# Fitting a nanobody to the FKBP domain of FKBP15-1

A pocket lined with aromatic and aliphatic side chains sets a binder two chemical tasks. It must cover the nonpolar surface with groups of matching shape, and it must supply partners for the polar groups that lose their water in the process. The FKBP-type domain of the peptidyl-prolyl cis-trans isomerase FKBP15-1, from Arabidopsis thaliana, presents such a pocket, bordered by loops and charged residues. Here it is the target for a ranked series of variants of a 116-residue nanobody. All structures and outcomes below come from prediction rather than measurement.

Target sequence: GDKIKVHYRGKLTDGTVFDSSFERGDPIEFELGTGQVIPGWDQGLLGACVGEKRKLKIPSKLGYGDNGSPPKIPGGATLIFDTELVAVN

Starting nanobody: QLQLVESGGGLVQAGGSMRLSCAASGSIITYIMGWHRQAPGKQRELVAAIAEDSTYYDDSVKGRFTISRDNTKNTVYLQMNSLKVEDTAVYYCARTLPYPGLGEYWGQGTQVTVSS

Residues are numbered sequentially along each chain, without an antibody numbering scheme. In the starting model, the binder's CDR3 reaches into a pocket formed by target Y8, F18, V37, I38, W41, Y64 and F81. Its CDR2 and framework residue L46 meet the target loop that carries P70, P71 and K72. Each step is made on, and compared with, the best design so far, called the parent.

## Step 1: Y99S

The CDR3 substitution Y99S comes out ahead in the prediction and is carried forward. The tyrosine lies against target F18, D19, Y64, S69, K72 and I73, and hydrogen bonds to the backbone of S69 and K72. Serine gives up that reach. It keeps the backbone hydrogen bond to target Y8, touches F18 and F81, and bonds to D19 through both its hydroxyl and its backbone.

A short hydrogen bond donor plausibly suits this carboxylate, but the interface also shifts elsewhere. Binder I32 and A51 gain contacts on the target's proline loop, while binder E52 loses both its salt bridge to target K72 and an unfavorable approach to D19. The gain may reflect this whole rearrangement.

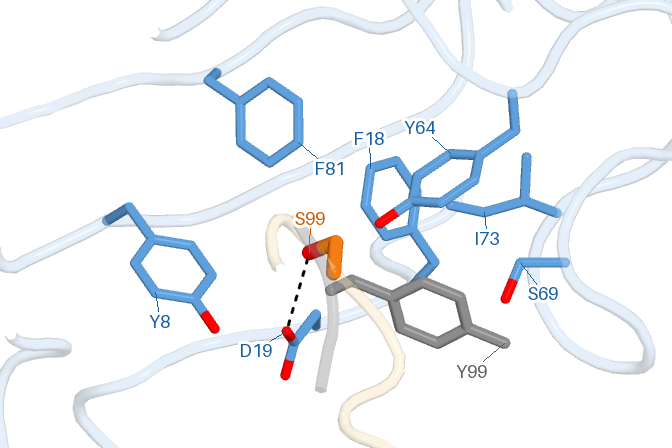
Y99S beside target Y8, F18, D19 and Y64, with the old side chain in gray, the new one in orange and target residues in blue. Only one of the repeated predictions is pictured each time, with dashes for its possible hydrogen bonds; the description keeps to bonds found in a majority of the models.

## Step 2: T30I/I32A

With T30I/I32A in CDR1, computed binding goes down, and the parent stands. Binder T30 rests against target R24, whereas isoleucine there finds no stable partner. Binder I32 covers target P71 and K72, whereas alanine only grazes P70 and P71. Among other shifts, binder L97 and P98 lose contact with target I28 and D19, respectively. Reduced packing is a likely cause, though the effects of the two substitutions cannot be separated.

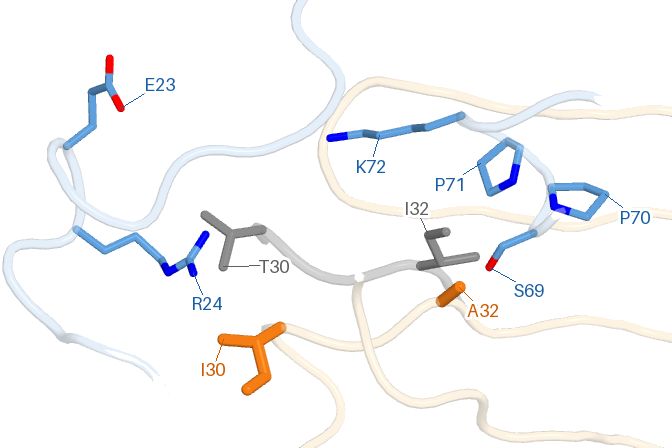
T30I/I32A with target R24, P70, P71 and K72.

## Step 3: P98Q

P98Q falls far behind in the prediction and is discarded. The parent's CDR3 proline contacts target D19 and K72, but the variant cannot be placed reliably on the target. Because the proline ring restricts backbone rotation, a reasonable inference is that it holds CDR3 in a shape that flexible glutamine does not maintain.

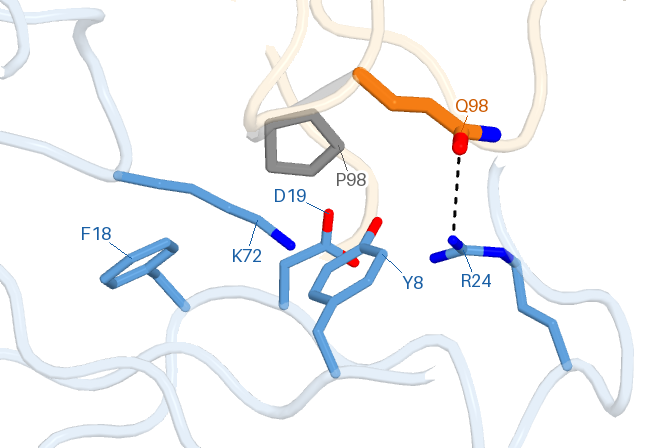
P98Q near target F18, D19 and K72.

## Step 4: L97S

Substituting serine for binder L97 is predicted to diminish binding sharply, so leucine stays. It lies against target I28 and R24, whose long side chain offers nonpolar carbon as well as charge. The variant gives no dependable model of the complex. Serine is probably too short and polar to cover this patch.

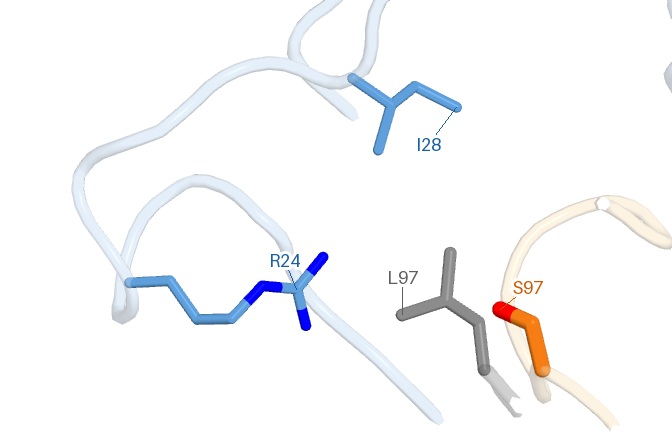
L97S with target R24 and I28.

## Step 5: I32V

I32V leaves computed binding essentially unchanged, and the parent keeps isoleucine. One carbon smaller, valine still meets target P71 but no longer reaches K72. That particular contact with the lysine therefore appears to contribute little.

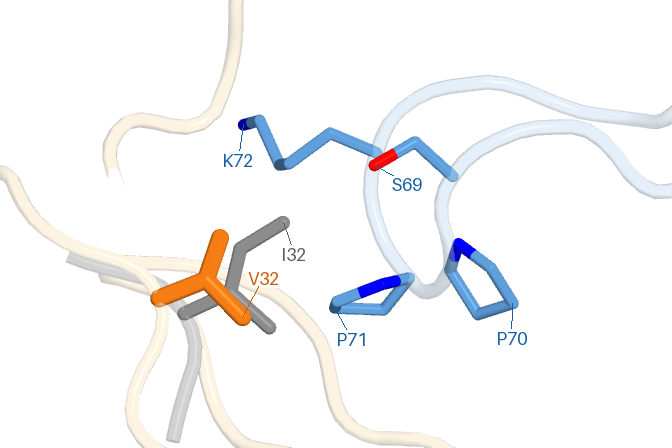
I32V beside target S69, P70, P71 and K72.

## Step 6: P100Y

P100Y is far inferior by the score and is set aside. Binder P100 sits in the pocket among target Y8, I28, V37 and W41, with its backbone hydrogen bonded to target Y64 and to the backbone of I38. No trustworthy arrangement emerges for the variant. The compact proline ring seems to fill the cavity while aligning those bonds, a fit that a much longer tyrosine would be unlikely to preserve.

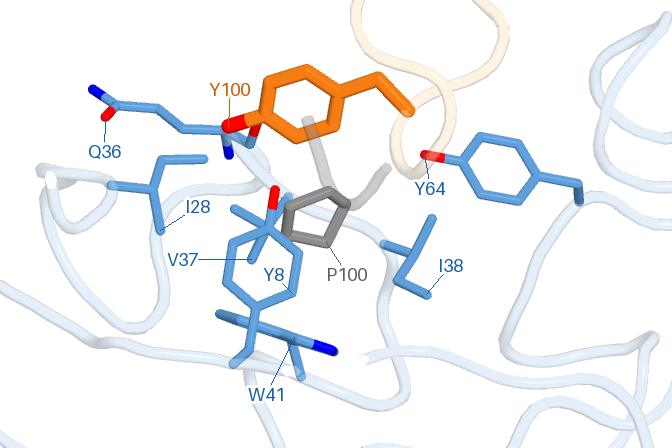
P100Y overlaid on the parent's pose, among target Y8, I28, V37, I38, W41 and Y64.

## Step 7: S99H

Computed binding drops steeply with S99H, and serine is retained. The parent's serine bonds to target D19 next to F18 and F81, while the histidine variant has no well-defined placement. A rigid imidazole may be unable to reproduce that geometry. Size alone is an incomplete explanation, since the starting design accommodates tyrosine here.

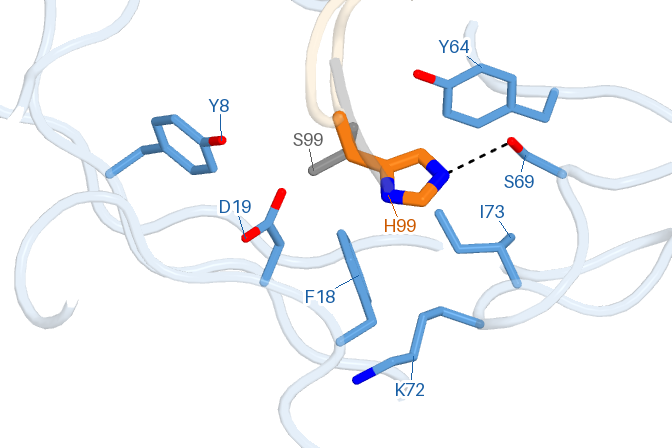
S99H near target Y8, F18, D19 and Y64.

## Step 8: L102R

L102R is predicted to boost binding, and the variant becomes the parent. Arginine preserves the main-chain hydrogen bond to target Q36 and the contact with V37, but loses leucine's contact with I38. Elsewhere, binder S99 gains target Y64, while binder T30 and I32 draw away from target R24 and the proline loop.

These contacts do not readily explain the improvement. They do suggest why arginine is tolerated: its aliphatic stem can lie against valine while its charged tip may remain in water.

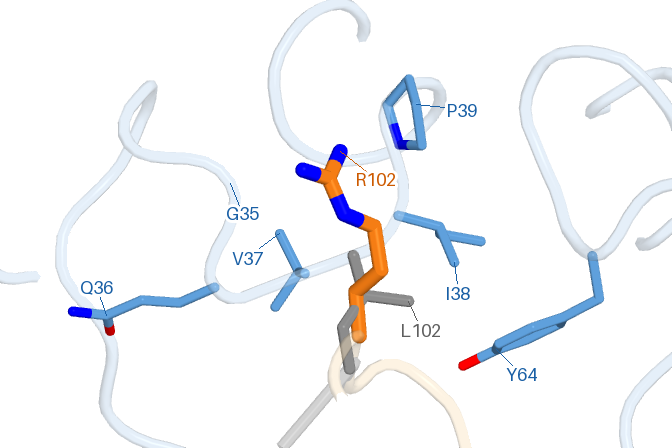
L102R with target Q36, V37, I38 and Y64.

## Step 9: S99R

S99R comes out far behind in the prediction and is not kept. In this parent, binder S99 is tucked against target F18 and Y64, and no longer shows its bonds to D19. Arginine might seem a natural partner for that aspartate, yet the variant yields no reliable complex. Fitting a long, charged side chain among aromatic rings may cost more than an ion pair could repay.

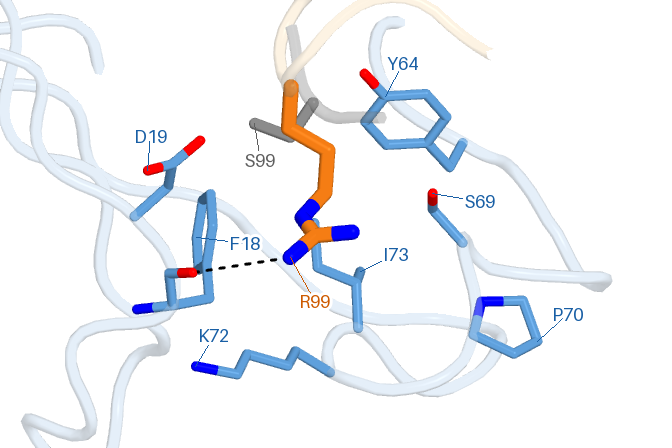
S99R beside target F18, D19, Y64 and K72.

## Step 10: P100N/R102F

The pair P100N/R102F is predicted to diminish binding greatly, leaving the parent in place. Binder P100 contacts target Y8, I28, W41 and F81, and binder R102 lies along Q36 and V37. The variant's position is too uncertain for new contacts to be read. A polar amide would be a poor match for the proline's nonpolar surroundings, but the phenylalanine may also contribute to the loss.

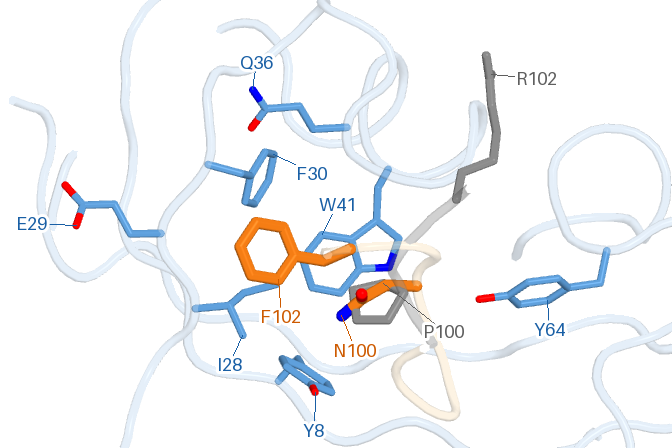
P100N/R102F with target Y8, I28, Q36, W41 and Y64.

## Step 11: S54Y

In CDR2, S54Y proves markedly inferior by the score and is dropped. The small serine sits against target P71, and with tyrosine the binder has no convincing placement. Aromatic rings often stack well on proline, but they need room to do so, and this position may not provide it.

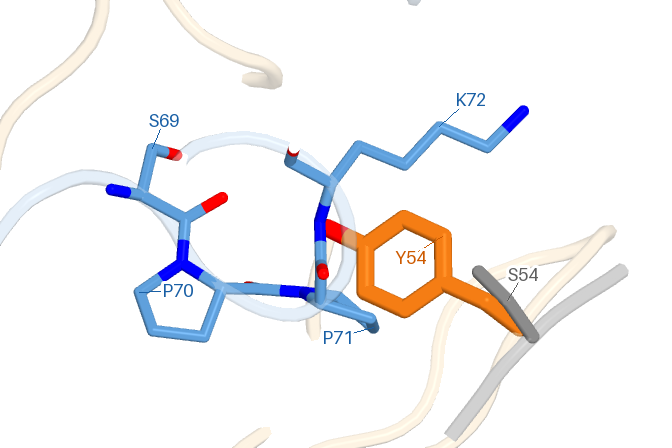
S54Y superimposed on the parent's pose, beside target S69, P70, P71 and K72.

## Step 12: Y56V

Y56V lowers computed binding, so tyrosine remains. Binder Y56 spans target P70 and P71, whereas valine reaches only P71. The broad aromatic face probably covers the consecutive proline rings in a way that a short, branched side chain cannot. Together with the previous step, this shows how the value of a tyrosine depends on where it is mounted.

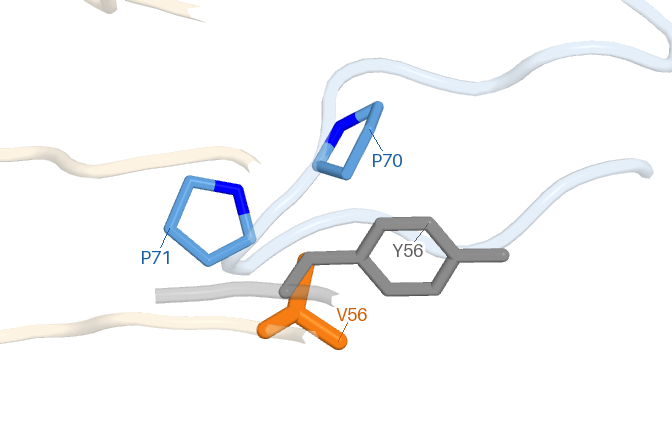
Y56V against target P70 and P71.

## Step 13: I32F/A51N

The I32F/A51N variant finishes far behind in the prediction, and neither substitution is retained. In the parent, binder I32 only skims target S69, P70 and P71, while binder A51 rests on P71. The variant has no reliable bound structure. Phenylalanine could crowd the loop, or asparagine could bury an unpaired amide against proline; the result does not distinguish these possibilities.

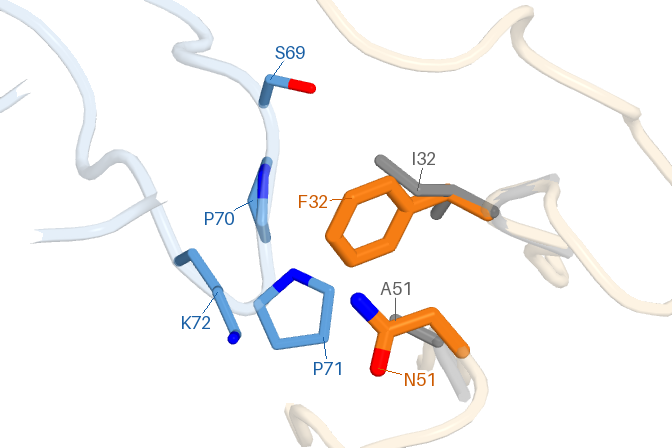
I32F/A51N laid onto the parent's pose, near target S69, P70, P71 and K72.

## Step 14: G101F

With G101F, computed binding goes up, and this variant becomes the parent. Glycine offers only a backbone hydrogen bond to target Y64. Phenylalanine keeps that bond and adds contacts with target I28 and V37. The likely benefit is that the ring buries more hydrophobic surface without disturbing the backbone's hold on the pocket.

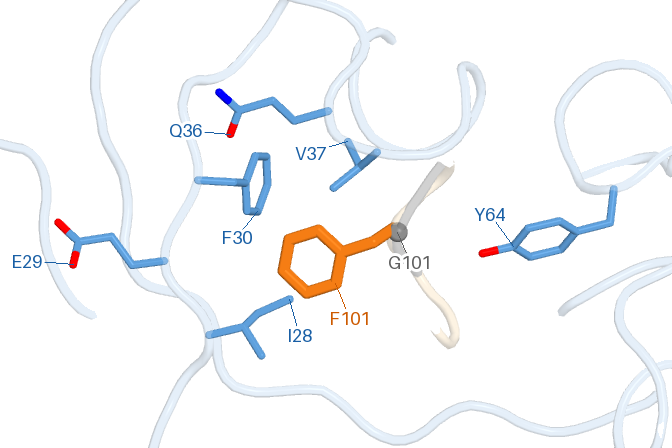
G101F among target I28, F30, V37 and Y64.

## Step 15: F101T

F101T is predicted to diminish binding substantially, and phenylalanine stays. Threonine maintains the backbone bond to target Y64 but loses the contacts with I28 and V37. Binder S99 also parts from target Y64, and renewed CDR1 contacts with target R24, P71 and K72 do not compensate. This supports the inference that position 101 benefits from a large nonpolar side chain.

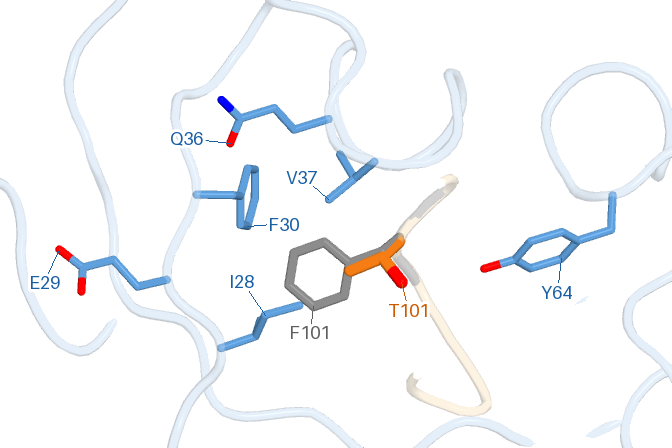
F101T with target I28, F30, V37 and Y64.

## Step 16: R102Y

By the score, R102Y is far inferior, and the parent is unchanged. Both residues make the main-chain bond to target Q36 and touch V37. Tyrosine exchanges arginine's contact with target G35 for contacts with I38 and Y64, which does not account for so large a loss. The rigid ring or its hydroxyl may carry a cost that the contacts do not reveal.

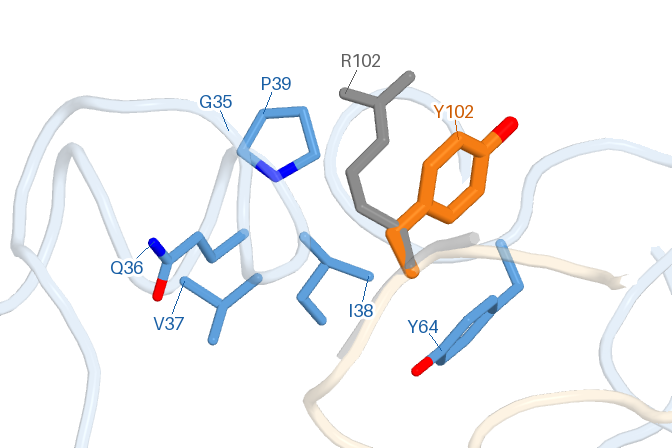
R102Y near target G35, Q36, V37, I38 and Y64.

## Step 17: A51L/R102L

A51L/R102L comes out ahead in the prediction, and both substitutions are kept. Binder L51 extends alanine's contact with target P71 to K72. That lysine also gains a contact with binder S54, and its salt bridge passes from binder D53 to E52. At position 102, leucine keeps target Q36 and V37, gives up G35, and adds I38 and Y64.

Fuller nonpolar packing at both sites is a plausible explanation, but neither substitution can be credited alone. Leucine ranks below arginine in step 8, before F101 is present, so its return may either help in the new setting or be offset by L51.

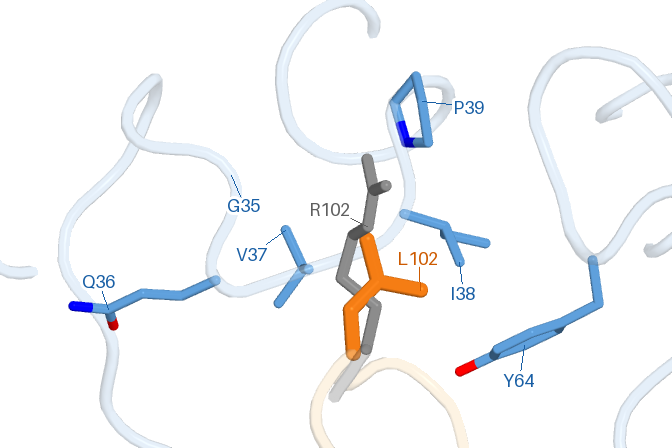
The R102L substitution with target G35, Q36, V37, I38 and Y64.

## The resulting design: A51L/Y99S/G101F

The variant from step 17 is the best of the series, far superior to the start by the score, and its interface is modelled with confidence. Since position 102 has returned to leucine, its net substitutions are A51L/Y99S/G101F.

Final nanobody: QLQLVESGGGLVQAGGSMRLSCAASGSIITYIMGWHRQAPGKQRELVAAILEDSTYYDDSVKGRFTISRDNTKNTVYLQMNSLKVEDTAVYYCARTLPSPFLGEYWGQGTQVTVSS

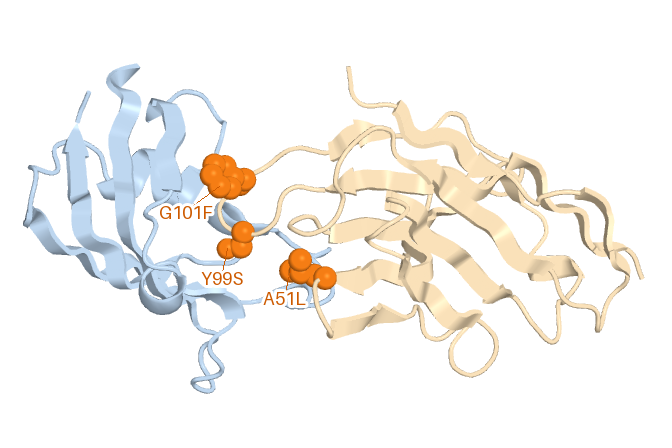
The whole final complex, with the target in pale blue, the binder in pale orange and the side chains of A51L/Y99S/G101F as orange spheres.

## What this target wants from a binder

The predictions favor a CDR3 that combines nonpolar packing with backbone hydrogen bonds to target Q36, I38 and Y64. At its center, binder P100 supplies a compact ring for the pocket, and F101 a large hydrophobic face for target I28 and V37. Serine is the preferred residue among those tried at 99, preceded by a nonpolar L97 and a rigid P98. Position 102 accepts leucine or arginine, both of which can lay aliphatic carbon against target V37.

At the target's P70, P71 and K72, the favored binder presents an aromatic Y56, a small S54, leucines at 46 and 51, and an acidic partner for the lysine. Of these, only positions 54 and 56 are tested singly. Binder position 32 accepts isoleucine or valine about equally.

The predictions argue against replacing either binder proline at 98 or 100, placing small polar residues at 97 or 101, or shortening 56 to valine. They also disfavor histidine or arginine at 99 and tyrosine at 54 or 102. Added bulk is favored selectively, most clearly where it covers nonpolar target surface and leaves the backbone hydrogen bonds intact.